# Designing a nanobody against a T9SS sorting domain protein

A glutamate on one of the target's strands is a meeting point for hydrogen bonds, offering its side chain to the starting nanobody's framework and its backbone to CDR1 and CDR2. The target is a T9SS type A sorting domain-containing protein from Aquiflexum lacus, possibly just one domain of it.

Target sequence: REITMYRELPPGEILIYPNPGREESNILVQLSGPGKVEIRIFDATGRLVYEEKEKQEGSFVRNLDLRGLSAGMYQVIVNSGNEVMTGRLVKEE

Starting nanobody: QVQLVESGGGLVRTGGSLRLSCAASGSGSDILLAKWYRQAPGLQREWIATITIFGLISYASSVEGRFTGSRENEETVYLYLNNLEPEDTAVYYCEVAILETFKKYWGQGTQVTVSS

Computed backbone of the complex, before any changes:
């Protein structure tokens, strides 16, 4: 499994699975505590294609629906005020 | 199919301690993220702690310093309840997201009763 190969997640990174994704993918975001969280996803040209703001009870998982997205690379950025986490998502056809 | 079982509840005096366990079983049952909640009769469910597969743990302010989470292995997490007070009386639940699927499961709960 790809996740098993990453025994520890480097600081500032999010776990994205499956990656590459087809119709959907999921993220695990590690947070040190509860708070407001902003999730943004940008395509390869830097255009914002997804944005969500909500309160989270510490670390969380989030399902992403990719069916409306073109195949390619995306940058996922999660900001919790004190912490900024990022990850690269690859969407397959 | 994944099954989730909480255990370790019981009756304890004020100031006492318990260890709650949340165990997943079934094929593909590695825990990616576990959240502990509790619910007292007539009250809303309260989040108390979150533990990830990587060992990061966060707590609600109401229990920080008294409760400690830990991860035993890929299929089991613990919540240590220390310095218990009557207000901690509740059914304690865990919700887990499974690593291979990111699907979420709830257990049936384990009763904690704290007497004065």
């Amino acid at each position: 499994r790809e996740i098993t190969m990453y025994r520890e997640l480097p600081p500032g990174e999010i776990l994205i699975y499956p990656n590459p994704g087809r119709e959907e993918s999921n993220i695990l975001v590690q947070l040190s505590g509860p708070g407001k969280v902003e999730i943004r996803i940008f395509d390869a040209t830097g255009r914002l294609v997804y944005e969500e703001k909500e309160k989270q009870e510490g670390s969380f998982v989030r399902n992403l629906d990719l069916r409306g997205l073109s195949a390619g690379m995306y940058q996922v950025i999660v900001n919790s005020g004190n912490e900024v986490m990022t990850g690269r998502l690859v969407k397959e056809e | 199919q994944v099954q989730l079982v909480e255990s370790g509840g019981g009756l304890v005096r004020t100031g006492g301690s318990l260890r709650l366990s949340c165990a997943a079983s079934g094929s593909g049952s590695d825990i990616l993220l576990a959240k502990w909640y509790r619910q007292a009769p007539g009250l809303q469910r309260e989040w108390i702690a979150t533990i990830t597969i990587f060992g990061l743990i966060s707590y609600a302010s109401s229990v920080e310093g008294r409760f400690t989470g830990s991860r035993e292995n890929e299929e089991t997490v613990y919540l240590y309840l220390n310095n218990l007070e009557p207000e901690d009386t509740a059914v304690y639940y865990c919700e887990v997201a499974i690593l291979e699927t990111f699907k979420k499961y709830w257990g049936q709960g384990t009763q904690v009763t704290v007497s004065s």

That glutamate is the target's Glu57, and the site also takes in neighboring strands and the N-terminal loop. Numbering runs sequentially along each chain, without an antibody scheme. Every structure here is predicted, and every verdict on binding is computed from those models, not measured. Each variant mutates the nanobody and is compared with the parent sequence, the best design up to that point.

1. What happens when Thr52 to Tyr in CDR2 is paired with Lys104 to Tyr in CDR3? Result: the variant ranks far lower, and its binding position becomes uncertain. In the parent sequence, Thr52 rests against the target's Gln30 and hydrogen-bonds to it, while Lys104 only grazes target Val61. A large ring may not fit where threonine does, though either mutation could be responsible.

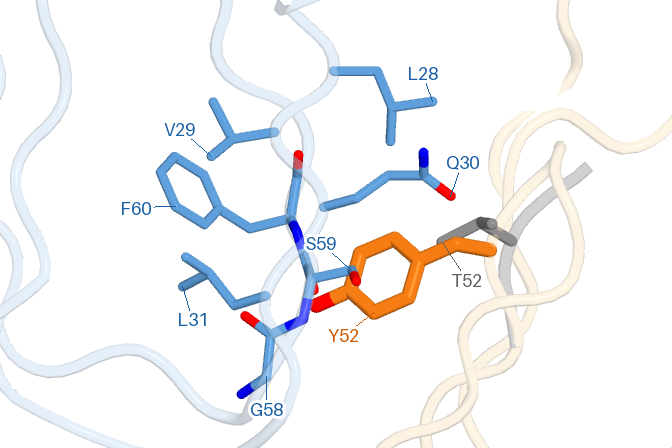
Thr52 to Tyr near target Leu28, Gln30 and Ser59, overlaid on the parent pose, with the old side chain gray, the new one orange and target residues blue. Here and below, any dashes link polar atoms that lie close in one sampled model; the text goes by what most predictions agree on, which may be fewer bonds.

2. How does Asp30 to Tyr in CDR1 fare alongside Thr52 to Arg? Result: it is predicted to bind far worse. No reliable complex emerges. Asp30 has no lasting target contact to lose, so suspicion falls on replacing the compact threonine beside target Gln30 with a long, charged arginine.

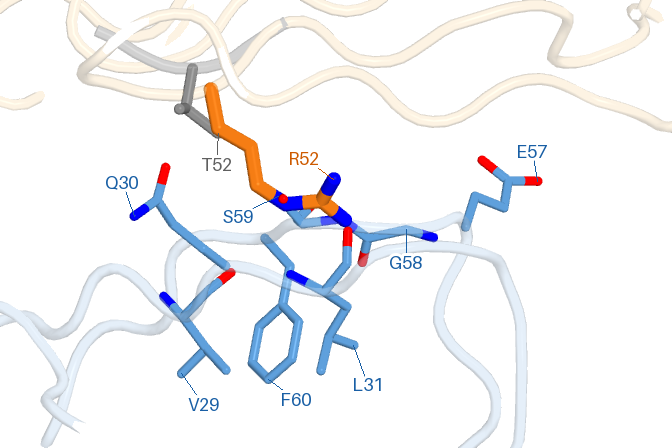
Thr52 to Arg, overlaid on the parent pose near target Gln30, Leu31 and Ser59.

3. What about Thr50 to Arg with Thr52 to Pro, both in CDR2? Result: the pair ranks far lower, with no dependable docking. Thr50 normally hydrogen-bonds to the backbone of target Glu57 and lies against Ser59. Arginine may be too long for that space, and proline has no hydroxyl to offer target Gln30.

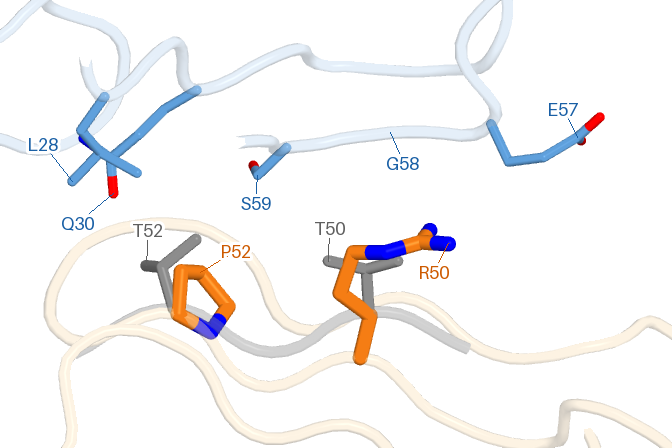
Thr50 to Arg and Thr52 to Pro, with target Gln30, Glu57 and Ser59.

4. What does Phe102 to Ala do in CDR3? Result: this variant ranks higher and becomes the parent sequence. Phenylalanine lies against the target's Tyr17, Asn26, Ile27 and Val61, whereas alanine keeps only Asn26. However, the nanobody's Leu99 gains a backbone hydrogen bond to target Tyr17, and its Ser58 now meets target Ser32. Removing the ring may let the nanobody settle more comfortably.

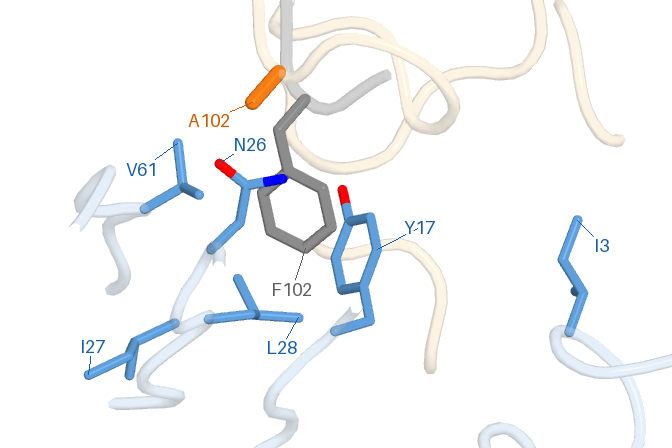
Phe102 to Ala, with target Tyr17, Asn26, Ile27 and Val61.

5. How does the design respond to Leu32 to Gly in CDR1 and Leu56 to Pro in CDR2? Result: it is predicted to bind far worse, and the model cannot place it with confidence. Leu32 covers a hydrophobic patch formed by target Tyr17, Leu28 and Val61, and Leu56 leans on target Gln30 and Leu31. Glycine has no side chain to cover that patch, and proline restricts the backbone, so both are plausible causes.

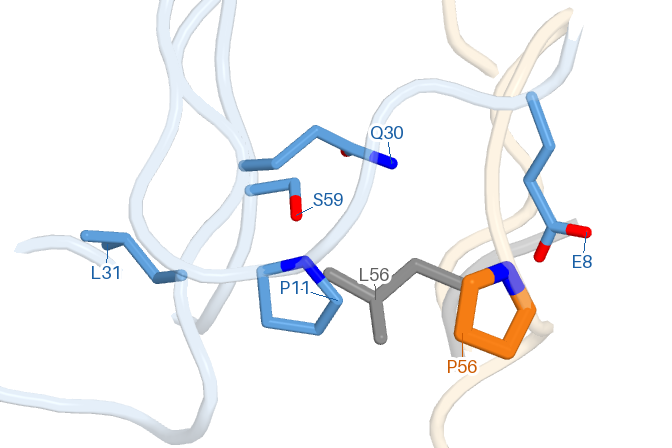
Leu56 to Pro, with target Pro11, Gln30 and Leu31.

6. What follows from Ser58 to Leu in CDR2? Result: this single mutation ranks far lower. Leucine keeps serine's contact with target Ser32 and adds Gly58, but the nanobody's Thr52 loses its hydrogen bond to target Gln30. Thr50 and Leu56 also lose contacts, and Lys104 approaches the like-charged target Arg62. The extra bulk seems to shift the whole interface.

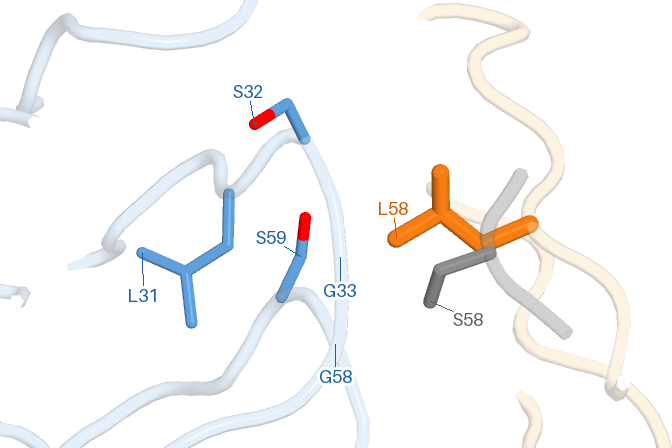
Ser58 to Leu, with target Ser32, Gly58 and Ser59.

7. What is the effect of Asp30 to Trp together with Thr52 to Asp? Result: the variant ranks far lower and has no trustworthy pose. Asp30 only brushes target Ile3, while Thr52 is the hydrogen-bond partner of target Gln30. Aspartate is about threonine's size, but its charge may be costly in a close contact. The tryptophan could also contribute.

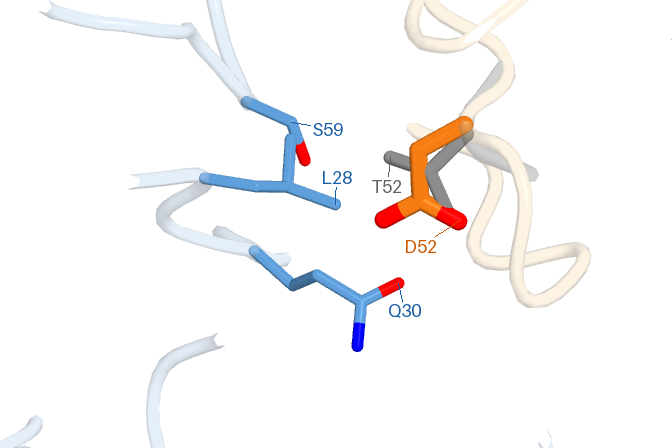
Thr52 to Asp, overlaid on the parent pose near target Leu28, Gln30 and Ser59.

8. How do Leu56 to His and Ser58 to Trp work together? Result: they are predicted to bind far worse. Tryptophan spreads over target Leu31 to Gly33, Gly58 and Ser59, and hydrogen-bonds to the Ser32 backbone. Histidine, meanwhile, trades leucine's contacts with target Gln30 and Leu31 for Pro11. Again the nanobody's Thr52 loses its bond to target Gln30 and Lys104 nears target Arg62, suggesting that new contacts cannot pay for a disturbed fit.

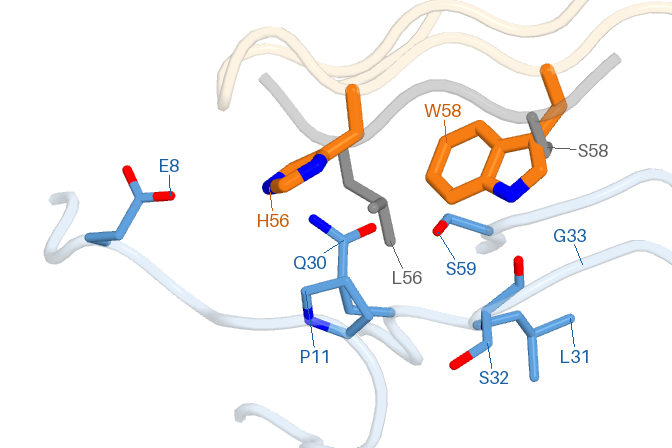
Ser58 to Trp and Leu56 to His, with target Pro11, Gln30, Ser32 and Ser59.

9. What happens with Phe54 to Glu in CDR2? Result: it ranks far lower, leaving the docking unresolved. The phenylalanine ring nestles among target Tyr6, Arg7, Leu9, Leu15, Leu28 and Gln30. With so many leucines, this pocket probably suits a hydrophobic group much better than a carboxylate that must shed its water to enter.

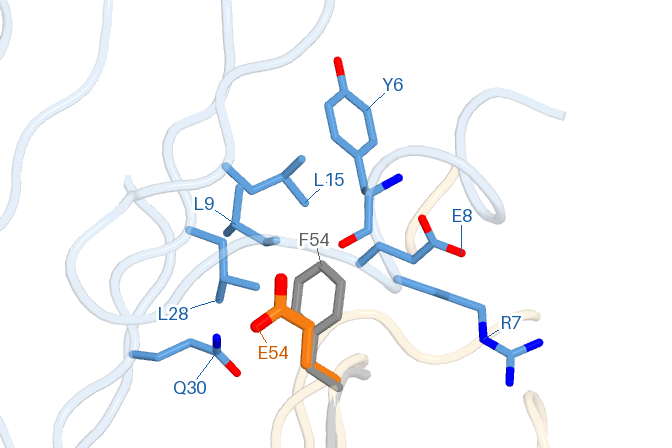
Phe54 to Glu, overlaid on the parent pose among target Arg7, Leu9, Leu15 and Leu28.

10. What comes of Thr50 to Asn with Tyr59 to Ala, at the edge of CDR2? Result: the variant ranks higher, and both mutations enter the parent sequence. Asparagine keeps threonine's hydrogen bond to the target's Glu57 backbone and adds one to the Ser59 backbone, while the nanobody's Lys35 loses its bonds to both. Tyr59 only skims target Pro34, and alanine makes no lasting contact. An amide suits exposed backbone groups, but neither mutation is tested alone.

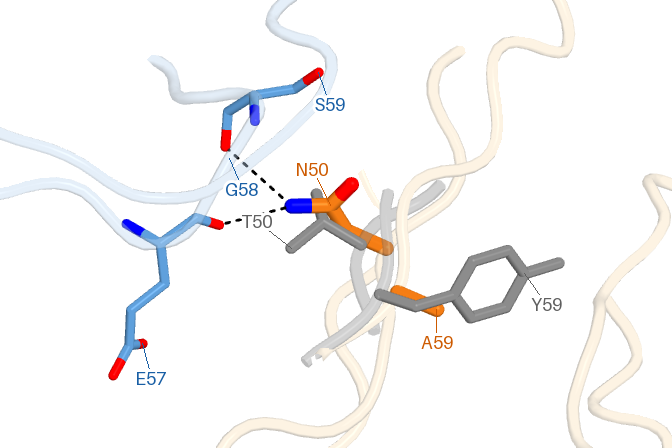
Thr50 to Asn and Tyr59 to Ala, with target Glu57, Gly58 and Ser59.

11. Where do Lys35 to Ser in CDR1 and Leu99 to Asn in CDR3 leave the design? Result: far lower in the ranking, without a convincing complex. Lys35 now makes only glancing contact with the target, but Leu99 lies against target Ile3 and Tyr17 and bonds to Tyr17 through its backbone. Putting a polar amide on that hydrophobic surface is the likelier problem.

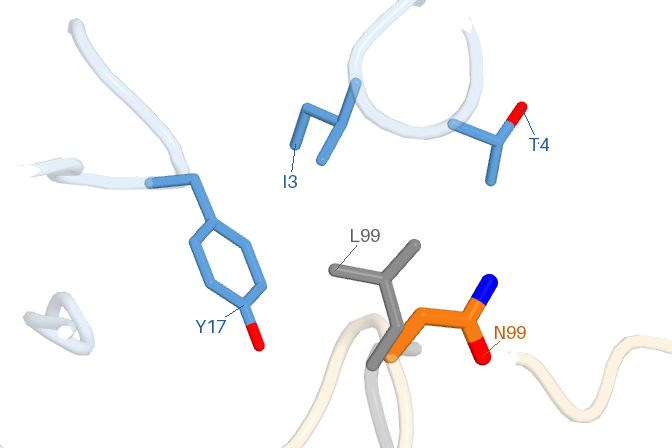
Leu99 to Asn, overlaid on the parent pose near target Ile3, Thr4 and Tyr17.

12. What does Leu56 to Asn do alongside Ser58 to Pro? Result: the variant is predicted to bind worse. Asparagine gives up leucine's contact with target Gln30, and proline only just reaches target Ser32, where serine sits snugly. The nanobody's Asn50 gains packing against target Ser59, apparently too little to make up for this looser edge.

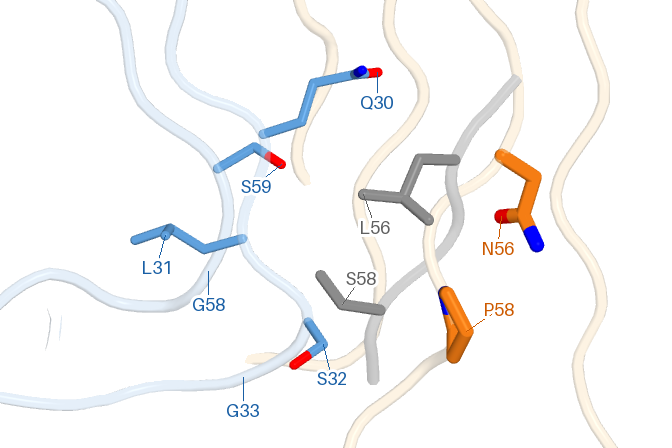
Ser58 to Pro and Leu56 to Asn, with target Gln30, Leu31 and Ser32.

13. How about Asn50 to Tyr combined with Phe54 to Gln? Result: this combination ranks far lower, and its placement is uncertain. Tyrosine replaces the amide that bonds to the target's Glu57 and Ser59 backbone. Glutamine puts a polar group in the pocket lined by target Leu9, Leu15 and Leu28. Either could explain the drop.

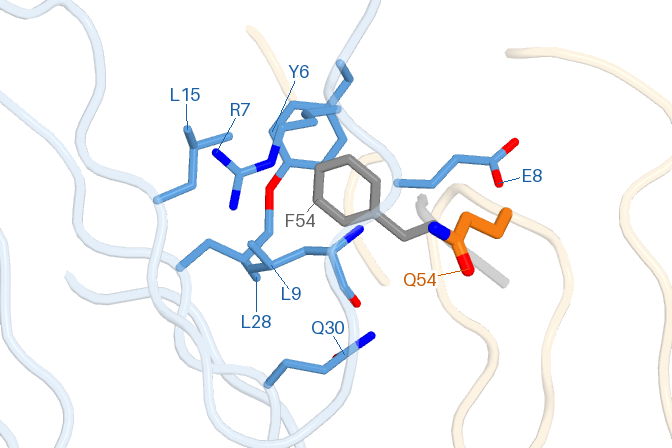
Phe54 to Gln, with target Arg7, Leu9, Leu15 and Leu28.

14. What happens when Asn50 to Ile accompanies Leu99 to Arg? Result: predicted binding is far worse, with no settled pose. Isoleucine's side chain cannot make asparagine's hydrogen bonds to the target backbone, and arginine brings a charge to where leucine meets target Ile3 and Tyr17. Both look like chemical mismatches, in opposite directions.

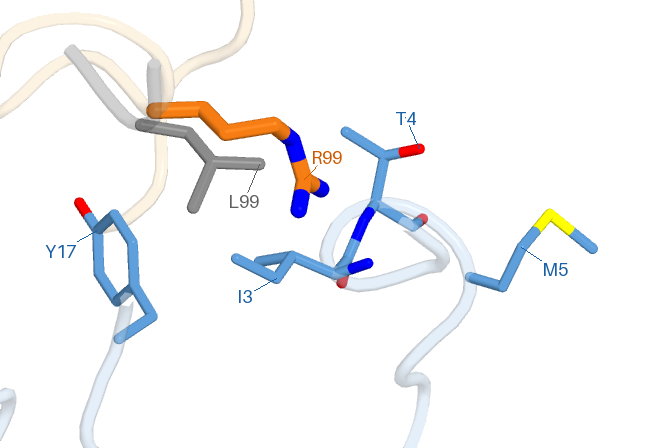
Leu99 to Arg, overlaid on the parent pose near target Ile3, Met5 and Tyr17.

15. How does Ser58 to Gln fare alone? Result: it ranks far lower. Where serine simply rests on target Ser32, glutamine hydrogen-bonds to the target's Leu31 backbone and to Ser59. The nanobody's Lys35 regains a backbone partner in target Ser59, though Thr52 loses touch with target Leu28. These contacts do not explain so large a drop, but the leucine and tryptophan variants suggest that size matters here.

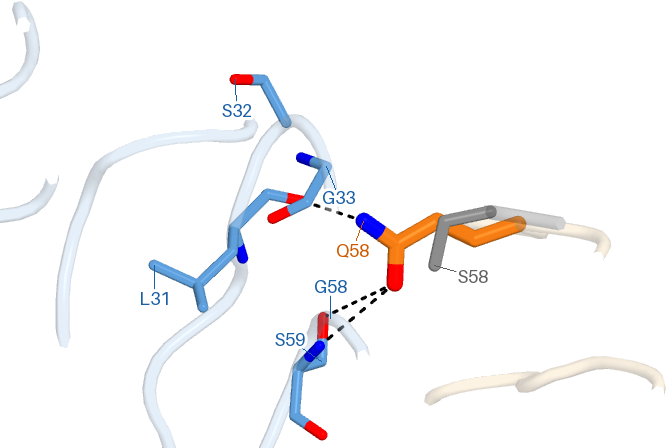
Ser58 to Gln, with target Leu31, Ser32 and Ser59.

16. What is the effect of Phe54 to Ser? Result: the variant ranks lower. Serine touches target Arg7 and hydrogen-bonds to Gln30, but abandons the ring's contacts with Leu9, Leu15 and Leu28. The penalty is milder than glutamate's in an earlier parent sequence, perhaps because leaving this pocket empty costs less than placing a charge in it.

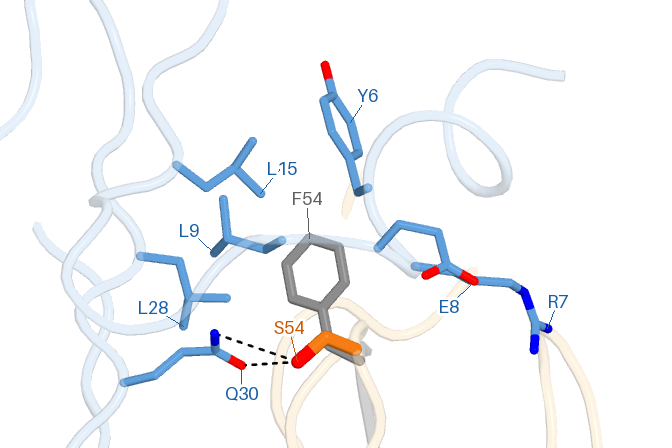
Phe54 to Ser, with target Arg7, Leu9, Leu15, Leu28 and Gln30.

17. What follows from Leu32 to Phe with Asn50 to Thr? Result: it is predicted to bind far worse, and the complex is poorly defined. Threonine replaces the amide bonded to the target's Glu57 and Ser59 backbone, but earlier designs dock with threonine there. That points tentatively to phenylalanine, which may be too bulky for leucine's place against target Tyr17, Leu28 and Val61.

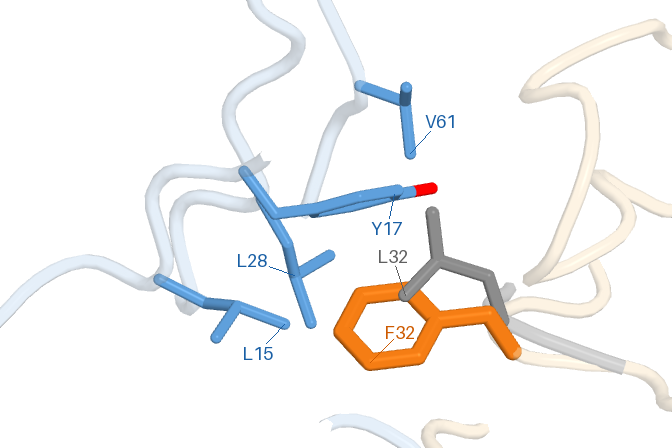
Leu32 to Phe, overlaid on the parent pose near target Tyr17, Leu28 and Val61.

18. What do Leu56 to Tyr and Ile57 to Thr do in CDR2? Result: the variant ranks higher, and both mutations are kept. Tyrosine retains leucine's contact with target Gln30, adds Leu31 and hydrogen-bonds to the Ser32 backbone. The nanobody's Ser58 gains a bond to the target's Leu31 backbone, and Lys35 recovers its bonds to the Glu57 and Ser59 backbone. Position 57 has no stable contact before or after, so tyrosine is the likelier contributor, though it is not tested alone.

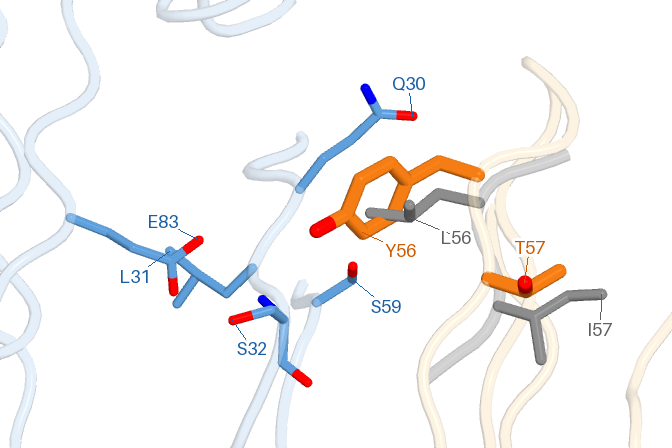
Leu56 to Tyr and Ile57 to Thr, with target Gln30, Leu31, Ser32 and Glu83.

That variant is the best overall. It carries Thr50 to Asn, Leu56 to Tyr, Ile57 to Thr, Tyr59 to Ala and Phe102 to Ala, and it ranks far higher than the start, with a confidently predicted interface.

Final nanobody: QVQLVESGGGLVRTGGSLRLSCAASGSGSDILLAKWYRQAPGLQREWIANITIFGYTSAASSVEGRFTGSRENEETVYLYLNNLEPEDTAVYYCEVAILETAKKYWGQGTQVTVSS

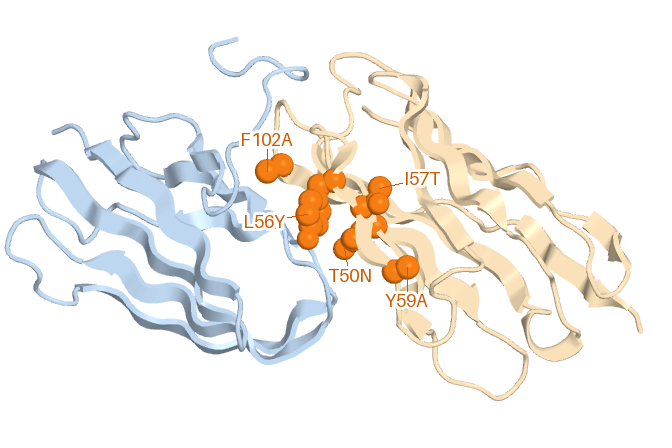
The final complex, with the target pale blue, the nanobody pale orange and side chains that differ from the start as orange spheres.

So what does this target want from a binder? The predictions favor hydrophobic side chains on its nonpolar patches: Phe54 in the pocket of target Leu9, Leu15 and Leu28, Leu32 against target Tyr17, Leu28 and Val61, and Leu99 against target Ile3 and Tyr17. Around these they favor well-fitted hydrogen bonding: Thr52 to target Gln30, Tyr56 and Ser58 to the backbone of target Ser32 and Leu31, and Lys35, Tyr37 and Asn50 to target Glu57. The nanobody's Leu33 and Trp47 add packing but, like Tyr37, are never varied.

The predictions also favor staying small, with serine at binder position 58 and alanine over phenylalanine at 102. They argue against bulk at 58 and polar or charged residues at 54. Paired mutations suggest the same caution about polar residues at 99, resizing Leu32 or replacing Thr52. In these models, extra contacts do not guarantee a better design, and the side chains that do best seem to be those that fit without displacing their neighbors.